Interviewer: The target is a VOC domain-containing protein from Bacillota: MVNGRILGIAYNVIPVKNAKKSGEWFVSHFGFNIRNDRGNYISLFRDNRPIIDLIESDNDTRAVFEVNGRSRWVVTFFTDDIESLHMRLTSEGVTTRPISNEGIYGKFFVFEDLDGNLFDVWEHKDCELIF

The starting nanobody is: EVQLLESGGGLVQPGGSLRLSCAASGFTFRSYAMSWVRQAPGKGPEWVSGITAKSGDTYYADSVKGRFTISRDNSKNTLYLQMNSLRAEDTAVYYCARHNLYERFGGEDYRGQGTLVTVSS

The two are predicted to dock like this:
């Protein structure tokens, strides 16, 4: 009998400069729901599912890291329509990279939030959400 | 254990056709994206074609587009590569490869032993 298993990722925490402003930004562009338990800490949900949490950080800390001199995201979101999402975010002034067609792995693009955190977006027709 | 067994290679003249098969066992074939990779003598491996698991979308290298057709029969656990209008530069060992879509940066996780295709007059 195996006890004490990790069952999955519950949510990710993203450093931001202003939790209220970033929370509203994510609501505006992605339609998430805000839960504000502590003012400087906000949870973002889609329906009843946690997506990410935002916490005000003391320094200019970002959810990015470098690989071979290139900035990399920490979080990848799923989408059901990457072309429509990319077009809409771009028209709304969100900084986006071009959609990358990765063949059998699907399509991806990167966007930046208000503070320069990087997020990846993934669409694949065979993808099943496992939460 | 995962097994991928390629067959159908052989000697063919330029302009000819061959159909490669890859028999898969030891895993749920219909849940994995598959590809063909080839390696010419003295050269590095070259991705040829790929096919998704359920949606069946197909992808081709520019060098083979319009001449090669990838397909799969999930009821027979078999991957195929129809190769038409073969050229001398298509001479290579052809490998069947399996991919996990959640292992984007890892490439294929299993590869067969290959089948030799020789295109020569």
């Amino acid at each position: 009998m195996v006890n004490g298993r990790i069952l999955g990722i519950a949510y990710n925490v993203i450093p931001v400069k202003n939790a209220k402003k970033s929370g509203e930004w994510f609501v505006s562009h992605f339609g998430f729901n805000i839960r504000n338990d502590r003012g400087n800490y906000i949870s973002l949900f889609r329906d009843n599912r946690p997506i990410i949490d935002l916490i005000e950080s003391d320094n200019d800390t970002r959810a990015v890291f470098e690989v071979n001199g290139r900035s990399r995201w920490v979080v990848t979101f799923f989408t059901d329509d990457i072309e429509s999402l990319h077009m809409r975010l771009t028209s709304e002034g969100v900084t986006t990279r071009p959609i990358s067609n990765e063949g059998i792995y699907g399509k991806f693009f990167v966007f930046e939030d208000l503070d320069g955190n990087l997020f990846d977006v993934w669409e694949h027709k065979d993808c099943e959400l496992i939460f | 254990e995962v097994q991928l067994l390629e067959s159908g290679g052989g000697l063919v003249q330029p302009g000819g056709s061959l159909r490669l098969s890859c028999a898969a066992s030891g895993f749920t074939f219909r849940s994995y994206a598959m590809s063909w990779v080839r390696q010419a003598p003295g050269k590095g491996p070259e991705w040829v074609s790929g096919i998704t698991a359920k949606s069946g979308d197909t992808y081709y290298a520019d060098s083979v587009k319009g001449r090669f057709t990838i397909s799969r029969d999930n009821s027979k656990n078999t991957l195929y590569l129809q190769m038409n209008s073969l050229r001398a530069e298509d001479t290579a060992v052809y490998y069947c490869a399996r991919h996990n879509l959640y292992e984007r940066f890892g490439g294929e996780d299993y590869r067969g032993q290959g089948t030799l295709v020789t295109v020569s007059s």

Designer: All structures and binding changes here are computational predictions, not measurements.

Interviewer: What happens when the binder takes G50F, Y102I, G107Y and E108V together?

Designer: Predicted binding is greatly reduced. In the starting design, our template, CDR3's Tyr102 rests against target Phe78 and Trp122, while the other three residues only graze target Ile104 or Tyr105. The candidate has no reliable pose, and no single replacement can be blamed.

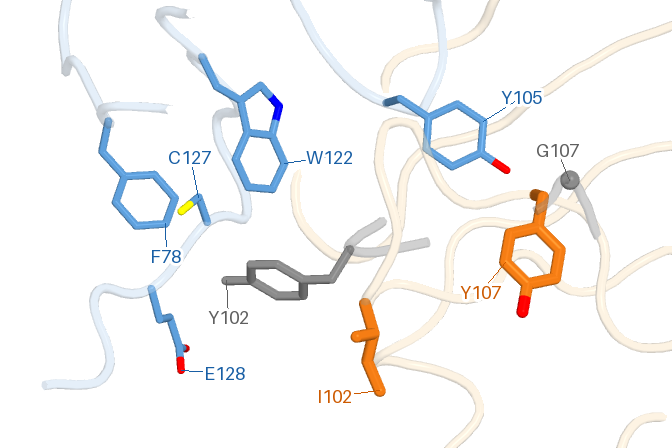
Y102I and G107Y are overlaid on the template's pose, old side chains gray and new orange, with target Phe78, Tyr105 and Trp122 in blue. Here and below, any dashes link polar atoms that lie close in one sampled model; the text counts only contacts that most of the models share.

Interviewer: And F105D, in CDR3?

Designer: It is expected to hurt. Binder Phe105 only brushes target Arg72. Aspartate could in principle pair with that arginine, but this candidate's placement is uncertain, and the contacts don't explain the loss.

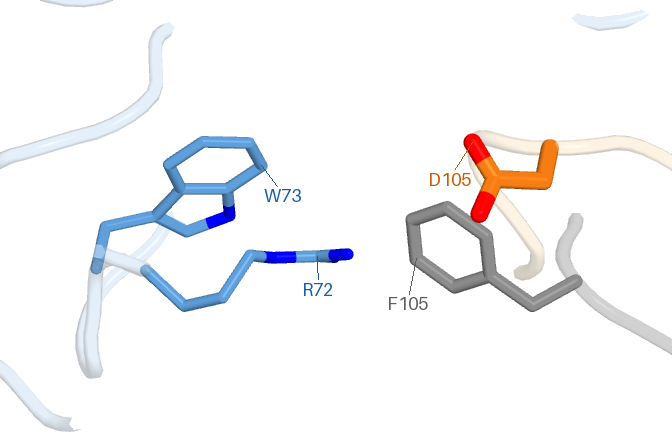
F105D appears with target Arg72 and Trp73.

Interviewer: What about its neighbor, R104I?

Designer: That is computed to be highly unfavorable. Binder Arg104 forms salt bridges with target Glu102 and Asp120 and lies against target Tyr105 and Phe108. No dependable pose emerges with isoleucine, which presumably lacks the charge and reach for this acidic, aromatic patch.

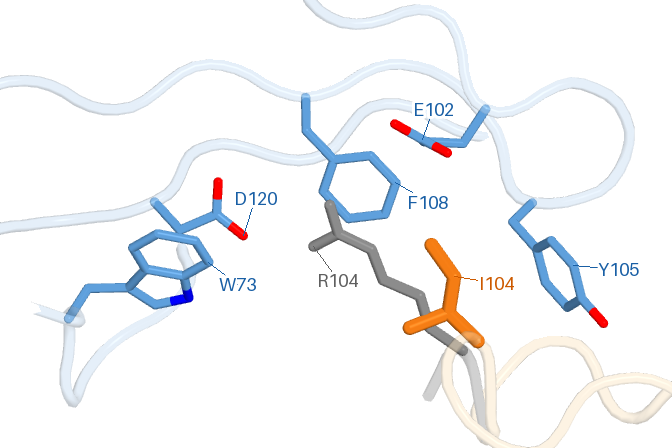
R104I is shown among target Glu102, Tyr105, Phe108 and Asp120.

Interviewer: How does G50M fare, in CDR2?

Designer: The candidate is predicted to bind far worse. Binder Gly50 just reaches target Ile104. There may be no room for a long side chain, though without a trustworthy pose that remains an inference.

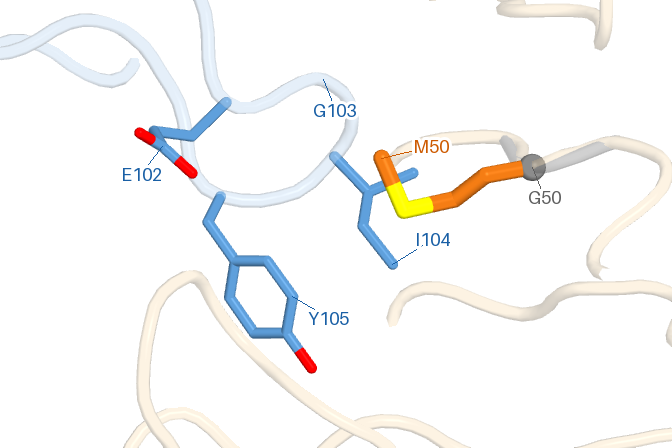
G50M is overlaid on the template's pose near target Ile104 and Tyr105.

Interviewer: And S55T, in the same loop?

Designer: Predicted binding is reduced. Binder Ser55 sits against target Lys125 and hydrogen-bonds to target Asp126 through both backbone and side chain. Threonine keeps the hydroxyl, but its extra methyl may crowd this arrangement; its contacts are unresolved.

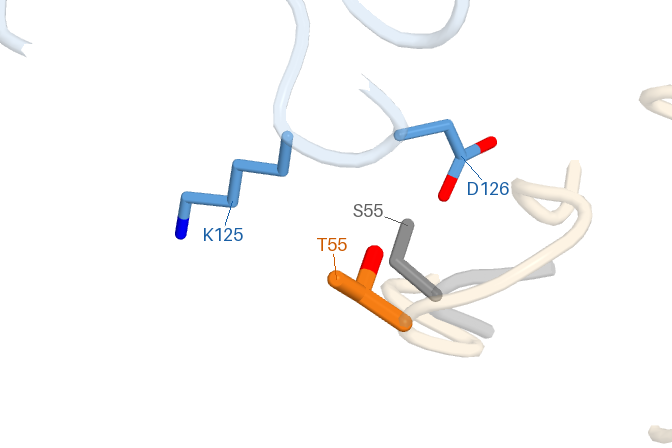
S55T appears beside target Lys125 and Asp126.

Interviewer: What does S55I do?

Designer: It is expected to hurt badly, and the complex cannot be modelled with confidence. Isoleucine branches like threonine and also lacks a hydroxyl for target Asp126, which could explain the larger penalty.

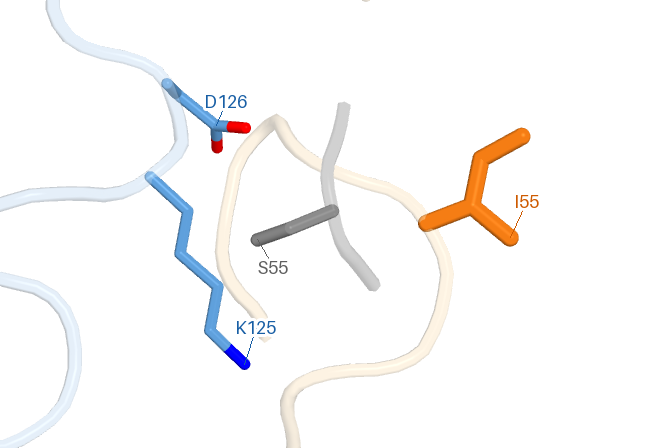
S55I is overlaid on the template's pose beside target Lys125 and Asp126.

Interviewer: What about Y59A, also in CDR2?

Designer: That is predicted to be very harmful. Binder Tyr59 covers target Gly103 and Ile104. Alanine gives no settled pose and is probably too small to replace the ring's packing.

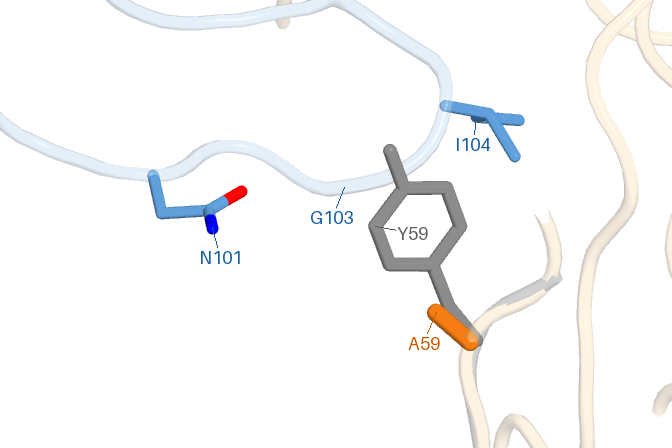
Y59A is overlaid on the template's pose near target Gly103 and Ile104.

Interviewer: And E103F, in CDR3?

Designer: It is computed to be unfavorable. Binder Glu103 has only a glancing contact with target Tyr105, and the phenylalanine candidate cannot be placed reliably, so the cause is unclear.

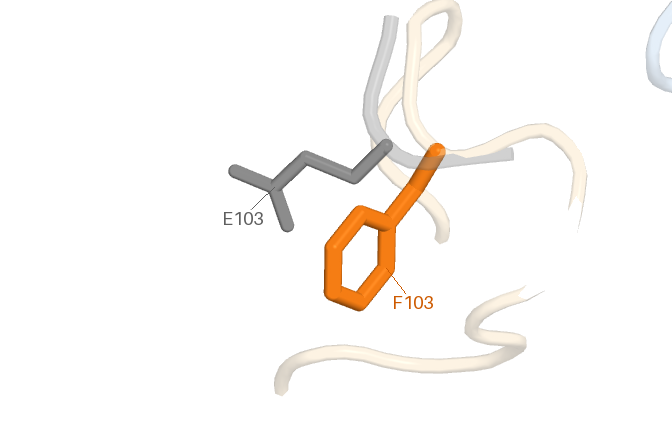
E103F is shown with no target residue near enough to draw.

Interviewer: How does Y102G compare with the template?

Designer: Predicted binding is sharply reduced, with no clear pose. Glycine removes the ring that meets target Phe78 and Trp122, and may also loosen CDR3.

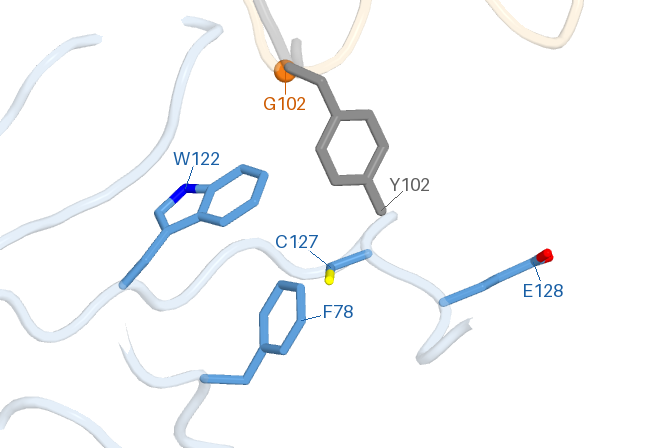
Y102G is overlaid on the template's pose by target Phe78 and Trp122.

Interviewer: What about E103L?

Designer: This candidate is predicted to bind worse, and its geometry is uncertain. Since both hydrophobic replacements lose at a position that hardly meets the target, it may prefer a polar side chain.

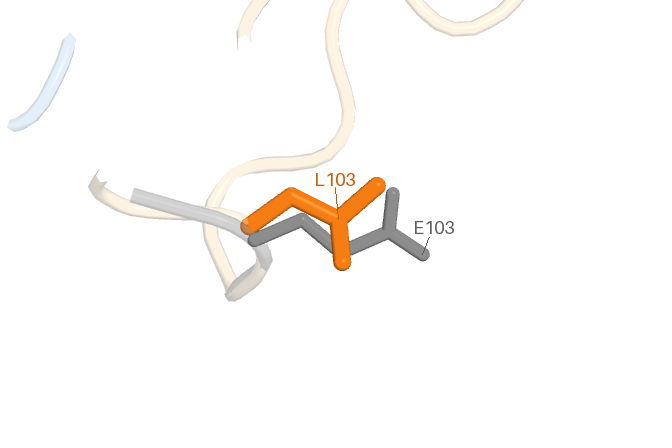
E103L appears without any target residue close enough to show.

Interviewer: And T52R, S55E, L101A and R104L together?

Designer: They are computed to be strongly unfavorable, leaving no credible pose. In the template, Thr52 contacts target Ile104 and His124, and Leu101 contacts target Trp122 and His124. The set alters both, removes binder Arg104's charge and puts an acid near target Asp126. Any of these could contribute.

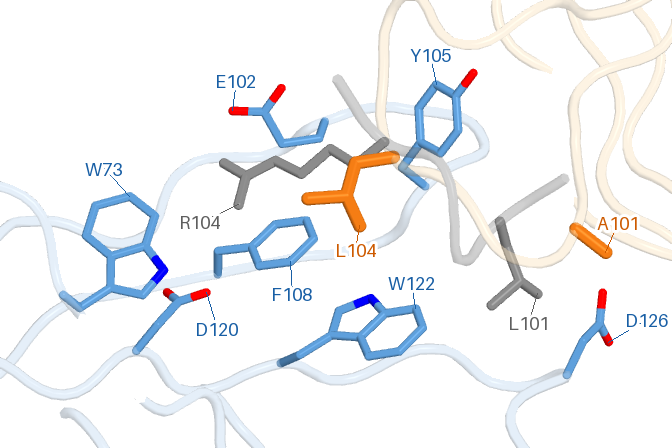
R104L and L101A are overlaid on the template's pose among target Glu102, Asp120 and Trp122.

Interviewer: What does A53G do, in CDR2?

Designer: It is expected to help, and this candidate becomes the template. Glycine keeps alanine's backbone hydrogen bond to target Asp126, while binder Lys54 loses its packing against that residue. The contacts don't explain the gain; perhaps glycine lets the loop turn more easily.

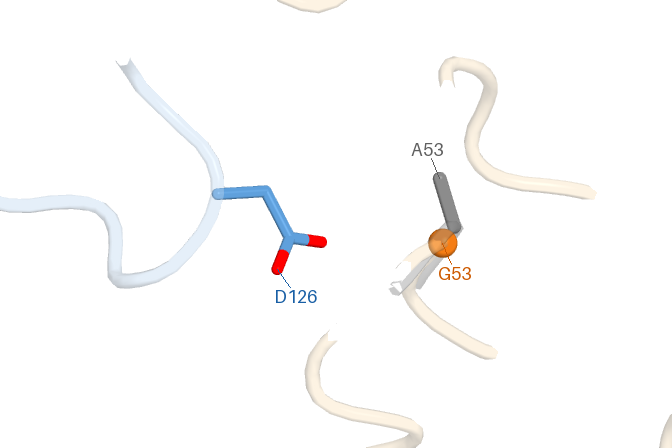
A53G is shown with target Asp126.

Interviewer: And Y102D on that template?

Designer: It is predicted to be severely harmful. Aspartate offers a small, charged group where tyrosine meets target Phe78 and Trp122, and no convincing pose results. As with glycine, lost aromatic packing is a likely cause.

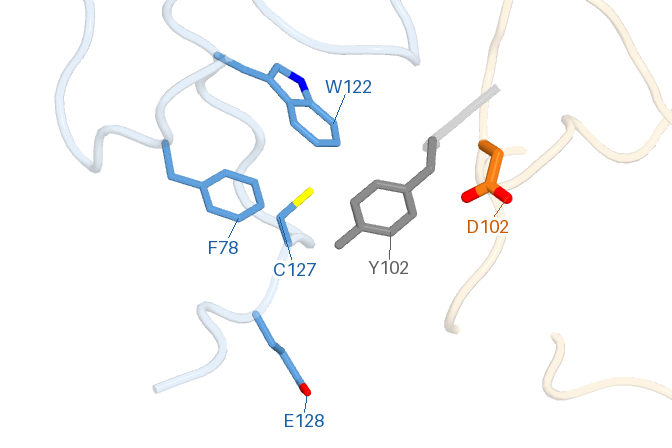
Y102D is overlaid on the template's pose near target Phe78, Trp122 and Glu128.

Interviewer: How about T52S, in CDR2?

Designer: Predicted binding is greatly reduced. Serine lacks only threonine's methyl, which suggests that this group matters for the fit against target Ile104 and His124. The new contacts are too uncertain to confirm it.

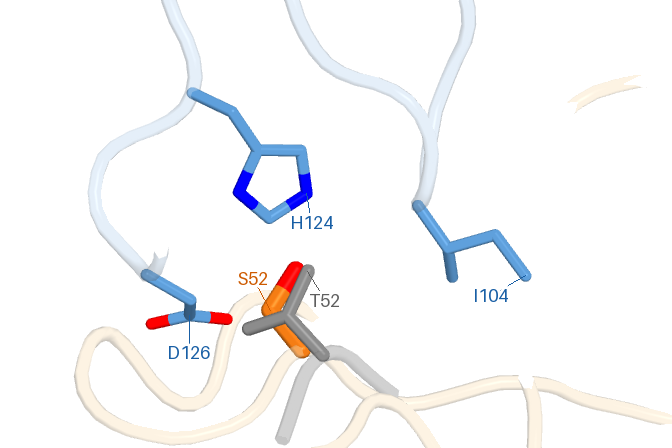
T52S appears with target Ile104, His124 and Asp126.

Interviewer: And Y59T?

Designer: It is expected to hurt. Threonine still touches target Gly103 but loses tyrosine's contact with target Ile104. Together with the alanine result, this suggests that the position needs a large side chain to span both.

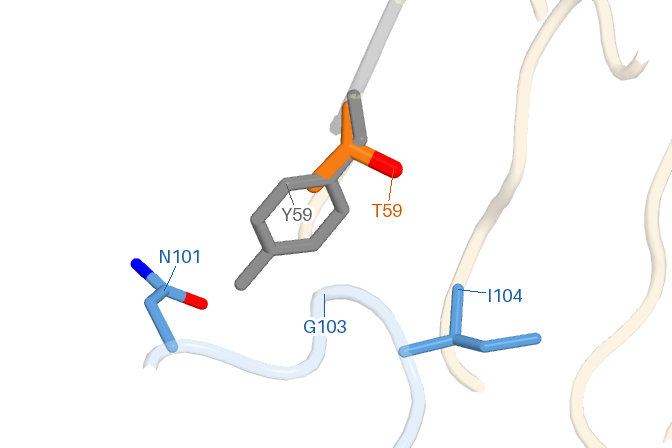
Y59T is shown near target Asn101, Gly103 and Ile104.

Interviewer: What about A33P in CDR1, with L101I, E103N and F105D in CDR3?

Designer: Predicted binding is improved, and all four enter the template. Binder Asp105 forms a salt bridge with target Arg72, where phenylalanine has no steady contact, and binder Tyr102 gains packing against target Leu129. The others keep their target partners: Ile104 for Pro33; Trp122, His124 and Asp126 for Ile101; and, faintly, Tyr105 for Asn103.

The salt bridge may contribute, but F105D alone is unfavorable in the starting design, so its effect seems to depend on context. No one replacement can take the credit.

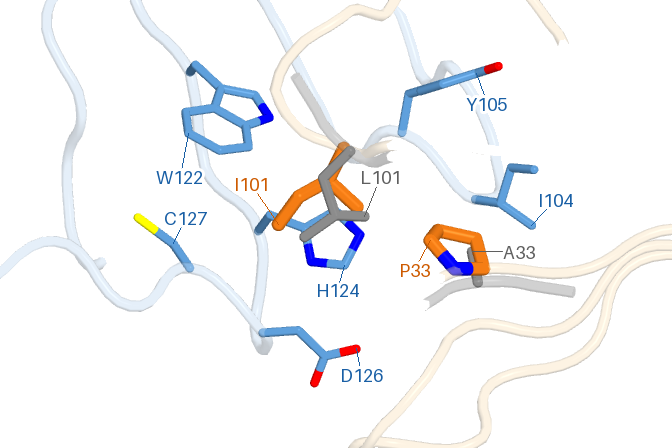
L101I and A33P appear with target Ile104, Trp122, His124 and Asp126.

Interviewer: And P33A, which restores the alanine?

Designer: That is computed to be favorable, and it is kept. Both residues lie against target Ile104, so the contacts offer no explanation, though proline may constrain CDR1 awkwardly. The preceding gain therefore seems to come from the CDR3 replacements as a group.

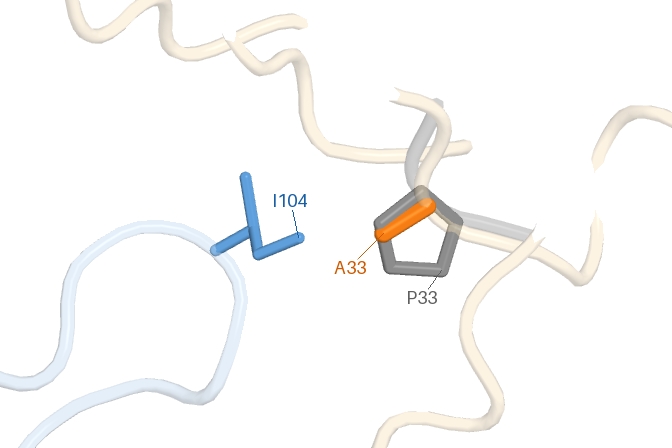
P33A is shown beside target Ile104.

Interviewer: Which candidate is best overall?

Designer: This one, carrying A53G, L101I, E103N and F105D. It is predicted to bind far better than the start, with a confidently modelled interface. Its sequence is: EVQLLESGGGLVQPGGSLRLSCAASGFTFRSYAMSWVRQAPGKGPEWVSGITGKSGDTYYADSVKGRFTISRDNSKNTLYLQMNSLRAEDTAVYYCARHNIYNRDGGEDYRGQGTLVTVSS

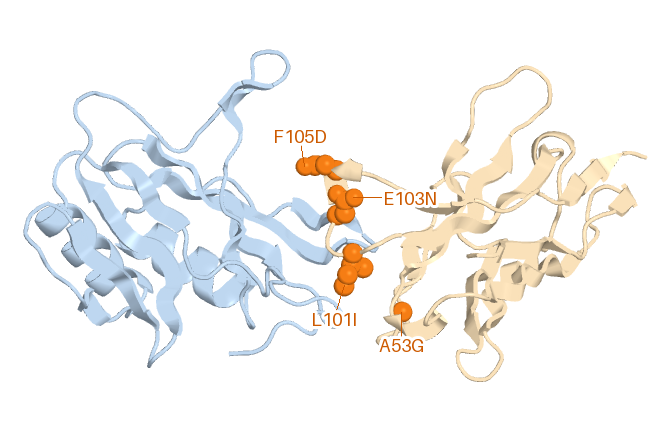
The whole final complex shows the target in pale blue and the binder in pale orange, with side chains that differ from the start as orange spheres.

Interviewer: What does this target want from a binder?

Designer: In CDR2, the predictions favor glycine at 50 and 53, a small hydroxyl at Ser55 for target Asp126, and Thr52's methyl and Tyr59's ring around target Ile104. Binder Lys54 and Asp57 pair with target Glu128 and Lys125, and CDR3's His99 hydrogen-bonds to target Tyr105, though no candidate varies those three.

Elsewhere in CDR3, they favor an aliphatic residue at 101 and aromatic Tyr102 against target Trp122, with Arg104 bridging target Glu102 and Asp120. Binder Asp105 suits target Arg72 in the company of Gly53, Ile101 and Asn103. They argue against bulk at binder position 50, branching at 55, smaller side chains at 52, 59 or 102, hydrophobic residues at 103, and losing the positive charge at 104.